The target is a bacterial toxin of the RelE/ParE family, part of a type II toxin-antitoxin system.

Target sequence: MKTSYKIIYKNEAKKFLKINKIYGLKFLIVFEEISKDYSTVRNYDIKKVNKDKYIKNDYTYRLRIGGYRAIFELQDEIKIIAVIKIGTRGDIYNE

Starting antibody Fv, heavy and light variable domains: VH: QVQLVQSGAEVKKPGASVKVSCKAFGYNFLAYLIHWVRQAPGQGLEWVGWIYASNGYTNYAQKFQGRVTMTRDTSISTAYMELSRLRSDDTAVYYCARSHFTQDYIDIWGQGTMVTVSS VL: DIQMTQSPSSVSASVGDRVTIACRASESISNFLNWYQQRPGKAPQLLIYAVSNLHSGVPSRFSGSGSGTDFTLTINSLQPEDFATYYCQQLNLLSATFGGGTKLEIK

Co-folded model of the target and the binder:
Amino acid sequence: MKTSYKIIYKNEAKKFLKINKIYGLKFLIVFEEISKDYSTVRNYDIKKVNKDKYIKNDYTYRLRIGGYRAIFELQDEIKIIAVIKIGTRGDIYNE
Amino acid sequence: QVQLVQSGAEVKKPGASVKVSCKAFGYNFLAYLIHWVRQAPGQGLEWVGWIYASNGYTNYAQKFQGRVTMTRDTSISTAYMELSRLRSDDTAVYYCARSHFTQDYIDIWGQGTMVTVSS
Amino acid sequence: DIQMTQSPSSVSASVGDRVTIACRASESISNFLNWYQQRPGKAPQLLIYAVSNLHSGVPSRFSGSGSGTDFTLTINSLQPEDFATYYCQQLNLLSATFGGGTKLEIK
Repeated sequence: MKTSYKIIYKNEAKKFLKINKIYGLKFLIVFEEISKDYSTVRNYDIKKVNKDKYIKNDYTYRLRIGGYRAIFELQDEIKIIAVIKIGTRGDIYNE
Repeated sequence: QVQLVQSGAEVKKPGASVKVSCKAFGYNFLAYLIHWVRQAPGQGLEWVGWIYASNGYTNYAQKFQGRVTMTRDTSISTAYMELSRLRSDDTAVYYCARSHFTQDYIDIWGQGTMVTVSS
Repeated sequence: DIQMTQSPSSVSASVGDRVTIACRASESISNFLNWYQQRPGKAPQLLIYAVSNLHSGVPSRFSGSGSGTDFTLTINSLQPEDFATYYCQQLNLLSATFGGGTKLEIK
């Protein structure tokens, strides 16, 4: 049985998806795939994001595609993946 | 070690269909698109379409829409391209080739499969 | 559909020469531009991706440049193994188009 999740896109992530057609579509497809079968995360560059002044929990991850990252939270008890924002490394980490 | 191995040459009559296979070795098949590209004798390269091995999504060049079907079998790491209602100008070498889903270039090509369509 | 126009369609050159091949897109393709080399009777091989990045194992005499709609492949100091056909390619998730090819022949 495959572990599945519901995907939620927050407003900052939605803004990126509307503006960047090519990379937006890549992120949409990856999250759709992950939502149907979570084991597929192994195909992608996903890392847990360390706690700091900008991220305050242990269930936050980032997916990298090219020069862009998506920050998402894995809410395993309710089976939700919440995509918080998508942007360049500077946009995400204030670099 | 990373390679794509294609099925053998085919000779077909006009109106028939052909199905070419492409077996992947030495890499994570699910992380890649498989492109199909053809080359008529003495001519340039022509993109036919891609299939994403992970989910089976396809994208076909407009010229081939309605005549081409791309599929894959993830249990044997194999992609297929079927071209129907063949005509003489479909005579070509058909290549499969891969690109990682997160990248925008083709890095490994199969050896090619000659498909000859003649009366 | 995006059209990719290569020029020239063929070029005759000698070992040691510098050769430049042009590729023009019918609309801006950003940096979604690759170059492939094809020797007679062989499958194509990736040469350059994303305009200017050399693929692993490609000699430094190859270089790529350009942006938007106009792109160039340059081969400095031709070697005997460089006599082949070269293709530019626009490729992203939404579409893919090859240029018509440039055949590089020994003079």

The site centres on a helical stretch of the target, where hydrophobic Ile22, Leu25, Ile29 and Val30 lie among charged Lys21, Lys26, Glu32 and Glu33, with Tyr44 nearby. Numbering runs sequentially along each chain, without an antibody scheme. All structures and binding effects here are model predictions, not experimental findings. Each design is made from, and compared with, the best one so far, called the template.

## Design 1: light Leu93Ile

What does light Leu93Ile do in CDR-L3?

Prediction: It scores above the starting antibody and becomes the template. Leucine rests against target Leu25 and Lys26; isoleucine keeps both and adds Ile22, suggesting that branching nearer the backbone fits this patch better. Elsewhere, heavy Asn55 meets target Glu33 and heavy Phe101 gains a backbone hydrogen bond to Lys26, while heavy Asn28 and Tyr57 lose hydrogen bonds.

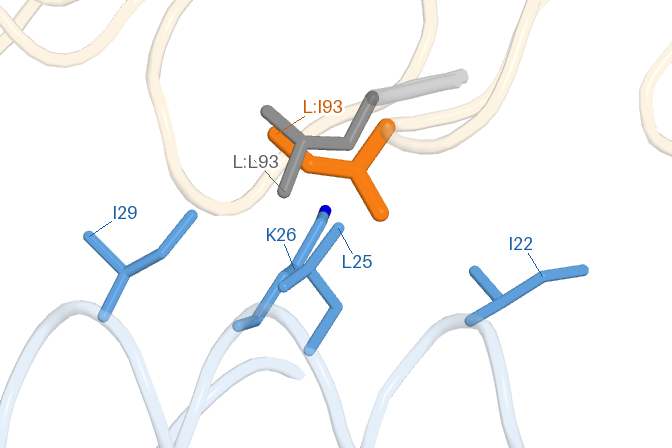
Light Leu93Ile, with the old side chain gray, the new one orange, and target Ile22, Leu25, Lys26 and Ile29 blue. Each close-up shows one of several predicted models, with close polar atoms joined by dashes; some don't hold up in repeat predictions, and the text doesn't count them.

## Design 2: heavy Asp104Glu

How does a longer acid, heavy Asp104Glu, fare in CDR-H3?

Prediction: It scores level with the template, which stays. Either acid forms a salt bridge with target Lys26, so the extra length seems to matter little.

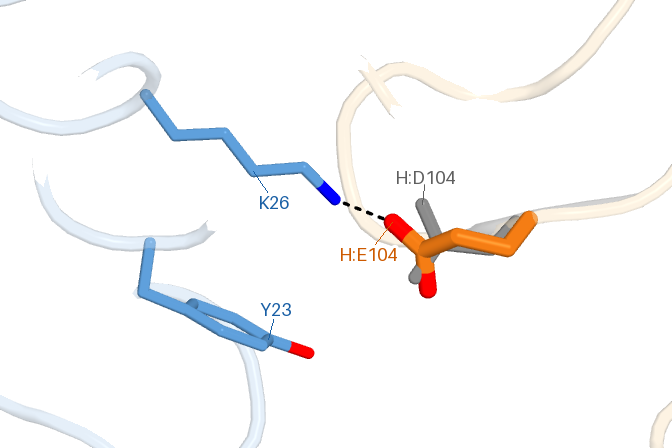
Heavy Asp104Glu beside target Tyr23 and Lys26.

## Design 3: heavy Phe101Asp

What if heavy Phe101Asp trades a CDR-H3 ring for an acid?

Prediction: This is expected to be a much weaker binder. Phenylalanine lies against target Lys26, Ile29 and Val30, whereas the variant cannot be placed reliably. A small charged group probably suits that greasy surface poorly.

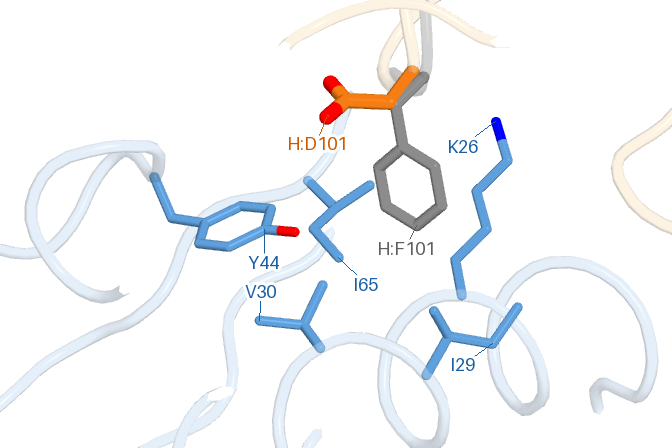
Heavy Phe101Asp overlaid on the template's pose, near target Lys26, Ile29 and Val30.

## Design 4: heavy Asn55Leu

What comes of the hydrophobic swap heavy Asn55Leu in CDR-H2?

Prediction: The design roughly ties with the template and is set aside. Leucine touches target Glu33, as asparagine does. Heavy Asn28, Tyr52 and Tyr57 gain hydrogen bonds, but heavy Phe101 loses its backbone bond and light Leu94 leaves target Lys21 and Leu25. These shifts may cancel out.

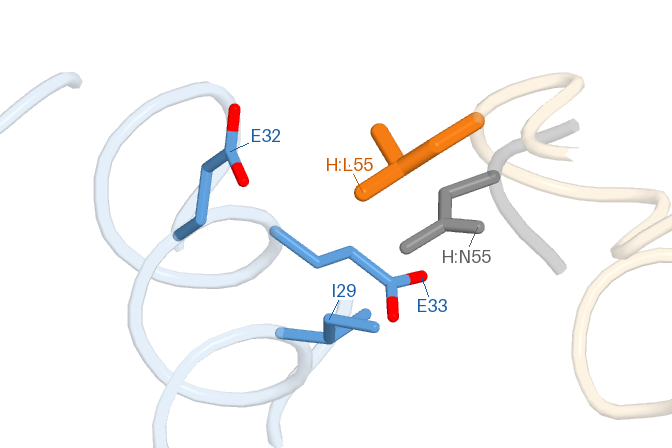
Heavy Asn55Leu with target Ile29, Glu32 and Glu33.

## Design 5: heavy Asn55Tyr and light Phe32Tyr

What happens when heavy Asn55Tyr joins light Phe32Tyr in CDR-L1?

Prediction: Expected binding is about unchanged, and neither swap is kept. Heavy Tyr55 reaches beyond target Glu33 to Glu32 and Lys36, hydrogen bonding to Glu32. Light position 32 stays against target Ile22. The broader contact brings no evident benefit.

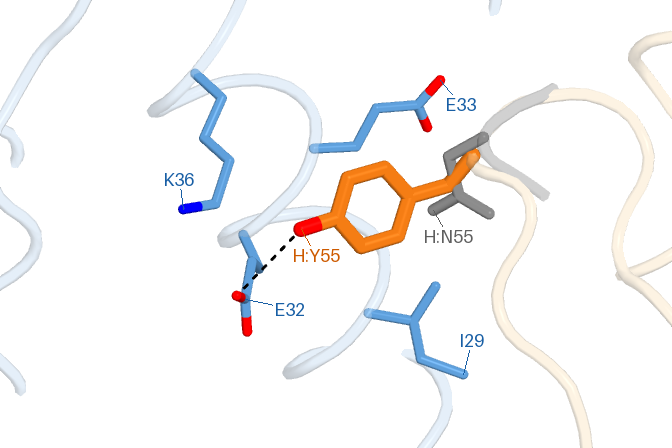
Heavy Asn55Tyr with target Ile29, Glu32, Glu33 and Lys36.

## Design 6: heavy Asp104Leu

How does the interface respond to heavy Asp104Leu?

Prediction: The design scores far below the template. Leucine cannot form aspartate's salt bridge with target Lys26, and no dependable binding arrangement emerges. Since glutamate is tolerated, the negative charge is probably what counts.

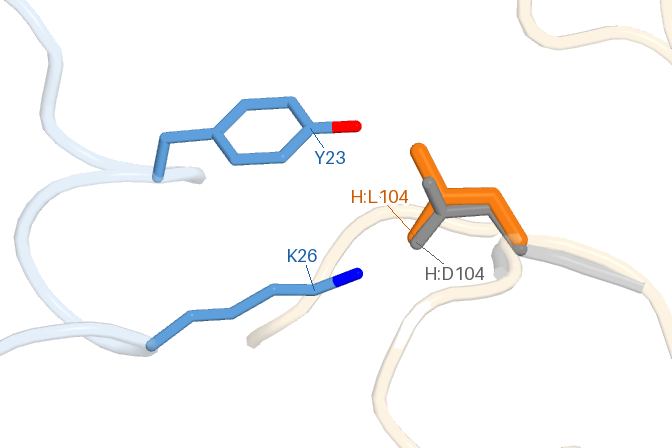
Heavy Asp104Leu overlaid on the template's pose, beside target Tyr23 and Lys26.

## Design 7: light Phe32Tyr

What does light Phe32Tyr do alone?

Prediction: It scores on a par with the template, so phenylalanine remains. Both rings lean on target Ile22, and the added hydroxyl appears neither to help nor to hinder.

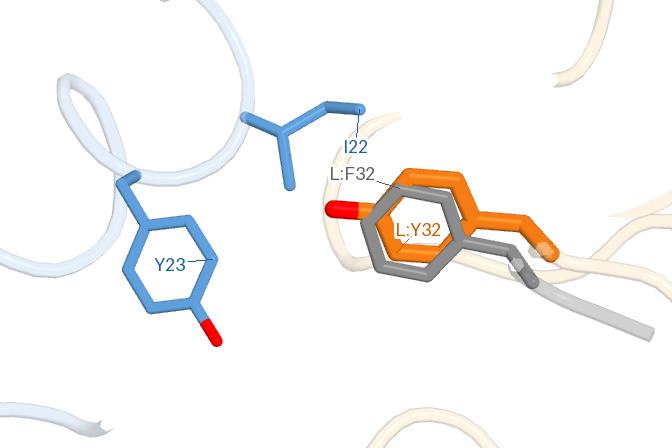
Light Phe32Tyr next to target Ile22 and Tyr23.

## Design 8: heavy Ser54Lys

What if heavy Ser54Lys brings a positive charge to CDR-H2?

Prediction: A much weaker binder is expected. Serine hydrogen bonds to target Glu33, but the lysine variant finds no convincing fit. Although lysine could in principle pair with that acid, it may be too long for the space.

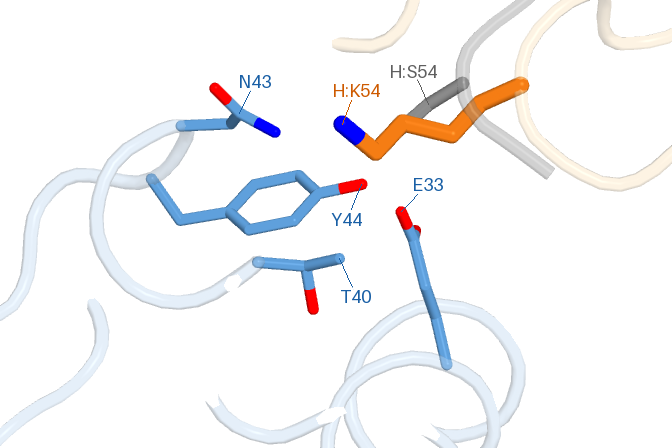
Heavy Ser54Lys among target Glu33, Thr40, Asn43 and Tyr44.

## Design 9: heavy Asn55Phe and Phe101Asn

How do heavy Asn55Phe and Phe101Asn fare together?

Prediction: The pair scores below the template. Heavy Phe55 spreads from target Glu33 to Glu32 and Lys36. Heavy Asn101 gives up target Lys26, Ile29 and Val30 and hydrogen bonds to Tyr44 instead. CDR-H2 bonds also rearrange, including the loss of heavy Ser54's link to target Glu33. Losing the ring at 101 is a plausible cause, but this design cannot separate the swaps.

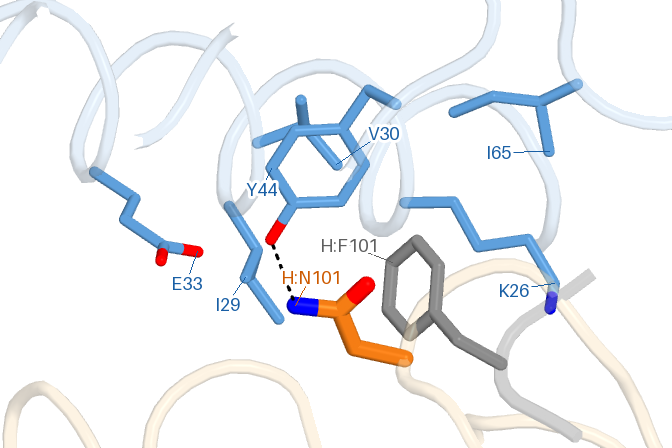
Heavy Phe101Asn with target Lys26, Ile29, Val30 and Tyr44.

## Design 10: light Ile93Phe

What follows from a larger side chain, light Ile93Phe?

Prediction: It is expected to be a far weaker binder. The ring keeps target Leu25 and Lys26 and reaches Ile29, but loses Ile22, while light Leu94 loses target Leu25. The bulk seems to disturb CDR-L3's fit, despite new hydrogen bonds from heavy Asn55 and Asp104.

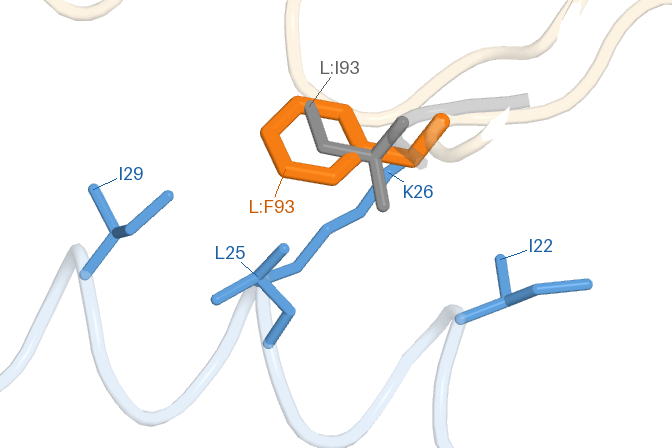
Light Ile93Phe with target Ile22, Leu25, Lys26 and Ile29.

## Design 11: heavy Asn55Ser

What about a smaller polar residue, heavy Asn55Ser?

Prediction: This design scores above the template and replaces it. Serine sits against target Glu33 just as asparagine does, so the contacts do not explain the gain.

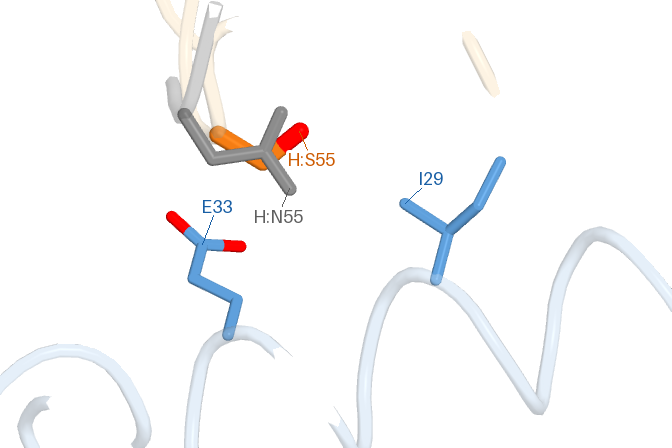
Heavy Asn55Ser near target Ile29 and Glu33.

## Design 12: heavy Trp50Leu

What is the effect of heavy Trp50Leu in CDR-H2?

Prediction: It scores far below the template. Tryptophan only grazes target Ile29, and leucine makes no lasting contact. Light Leu94 also loses target Lys21 and Ile22, which suggests that the large ring supports the neighbouring light-chain loop.

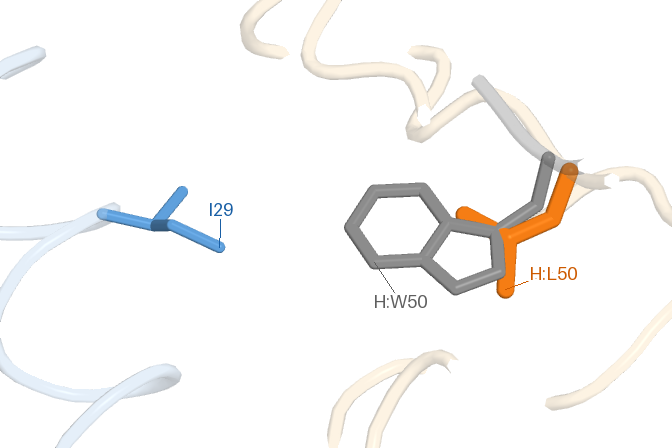
Heavy Trp50Leu with target Ile29.

## Design 13: light Ile93Leu

With heavy Ser55 in place, what does the reversal light Ile93Leu do?

Prediction: The result is expected to be a much weaker binder. Leucine holds target Leu25 and Lys26 but lets go of Ile22. As with phenylalanine, the drop accompanies the loss of Ile22, pointing to that contact as isoleucine's advantage.

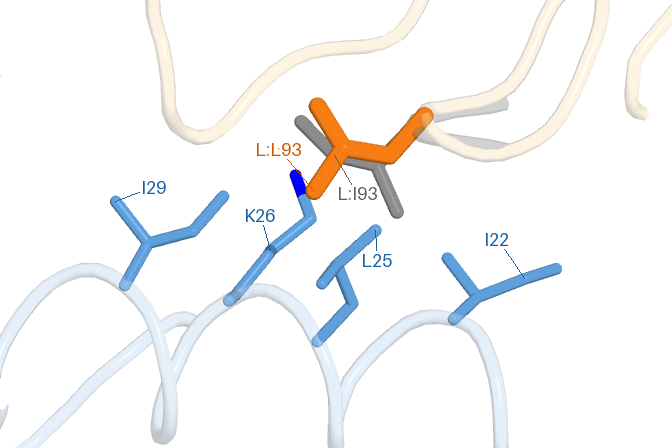
Light Ile93Leu beside target Ile22, Leu25, Lys26 and Ile29.

## Design 14: heavy Tyr57Arg and Thr102Asp

What happens when heavy Tyr57Arg and Thr102Asp add charges to CDR-H2 and CDR-H3?

Prediction: This is expected to be a stronger binder, and both swaps enter the template. Arginine keeps tyrosine's contact with target Ile29 and adds a salt bridge to Glu32. Heavy Asp102, like threonine, only brushes target Lys26, Ile65 and Gly66, and now Tyr23 too. Light Ile93 also gains target Ile29. The salt bridge is an appealing explanation, but neither swap is tested alone.

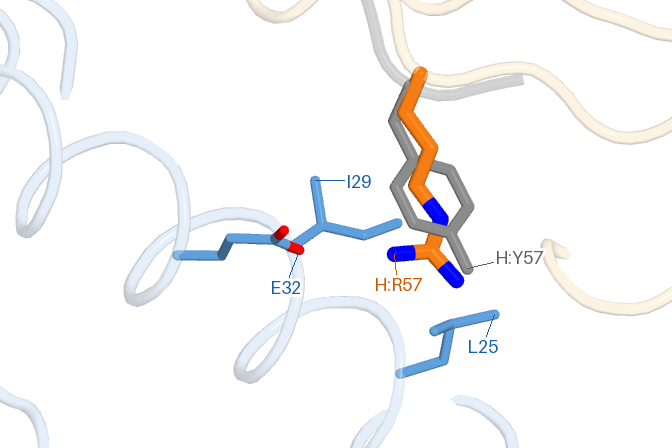
Heavy Tyr57Arg with target Leu25, Ile29 and Glu32.

## Design 15: light Phe32Ile and Ile93Leu

How does light Phe32Ile combine with light Ile93Leu?

Prediction: Together they score far below the template. Light Ile32 loses the ring's contact with target Ile22 and finds no stable replacement, while light Leu93 drops target Ile22 and Ile29. Ile93Leu is already costly alone in design 13, so the share due to Phe32Ile is unknown.

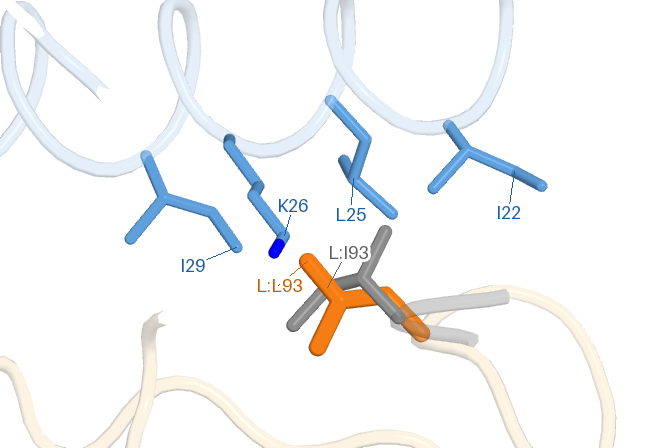
Light Ile93Leu with target Ile22, Leu25, Lys26 and Ile29.

## What this target wants

Design 14 is the best overall, carrying light Leu93Ile and heavy Asn55Ser, Tyr57Arg and Thr102Asp. It is expected to be a far stronger binder than the starting antibody, and its interface is modelled with confidence.

Final sequence: VH: QVQLVQSGAEVKKPGASVKVSCKAFGYNFLAYLIHWVRQAPGQGLEWVGWIYASSGRTNYAQKFQGRVTMTRDTSISTAYMELSRLRSDDTAVYYCARSHFDQDYIDIWGQGTMVTVSS VL: DIQMTQSPSSVSASVGDRVTIACRASESISNFLNWYQQRPGKAPQLLIYAVSNLHSGVPSRFSGSGSGTDFTLTINSLQPEDFATYYCQQLNILSATFGGGTKLEIK

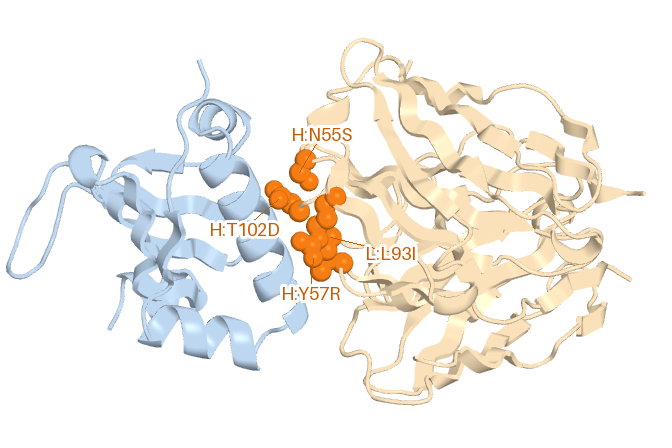
The final complex, with the target pale blue, the binder pale orange and side chains that differ from the start as orange spheres.

On the target's hydrophobic surface, the predictions favor closely fitted nonpolar side chains. Light position 93 prefers isoleucine, which reaches target Ile22 alongside light Asn92, Leu94 and either phenylalanine or tyrosine at light 32. Heavy Phe101 covers target Lys26, Ile29 and Val30, while heavy Trp50 seems to lend indirect support.

Around that surface, they favor an acid at heavy 104 for target Lys26 and small serines at heavy 54 and 55 beside Glu33, with heavy Tyr52 bonding to target Tyr44. Heavy Arg57, facing target Glu32, is favored together with heavy Asp102.

They argue against leucine or phenylalanine at light 93, a small polar or acidic residue at heavy 101, lysine at heavy 54, and leucine at heavy 50 or 104.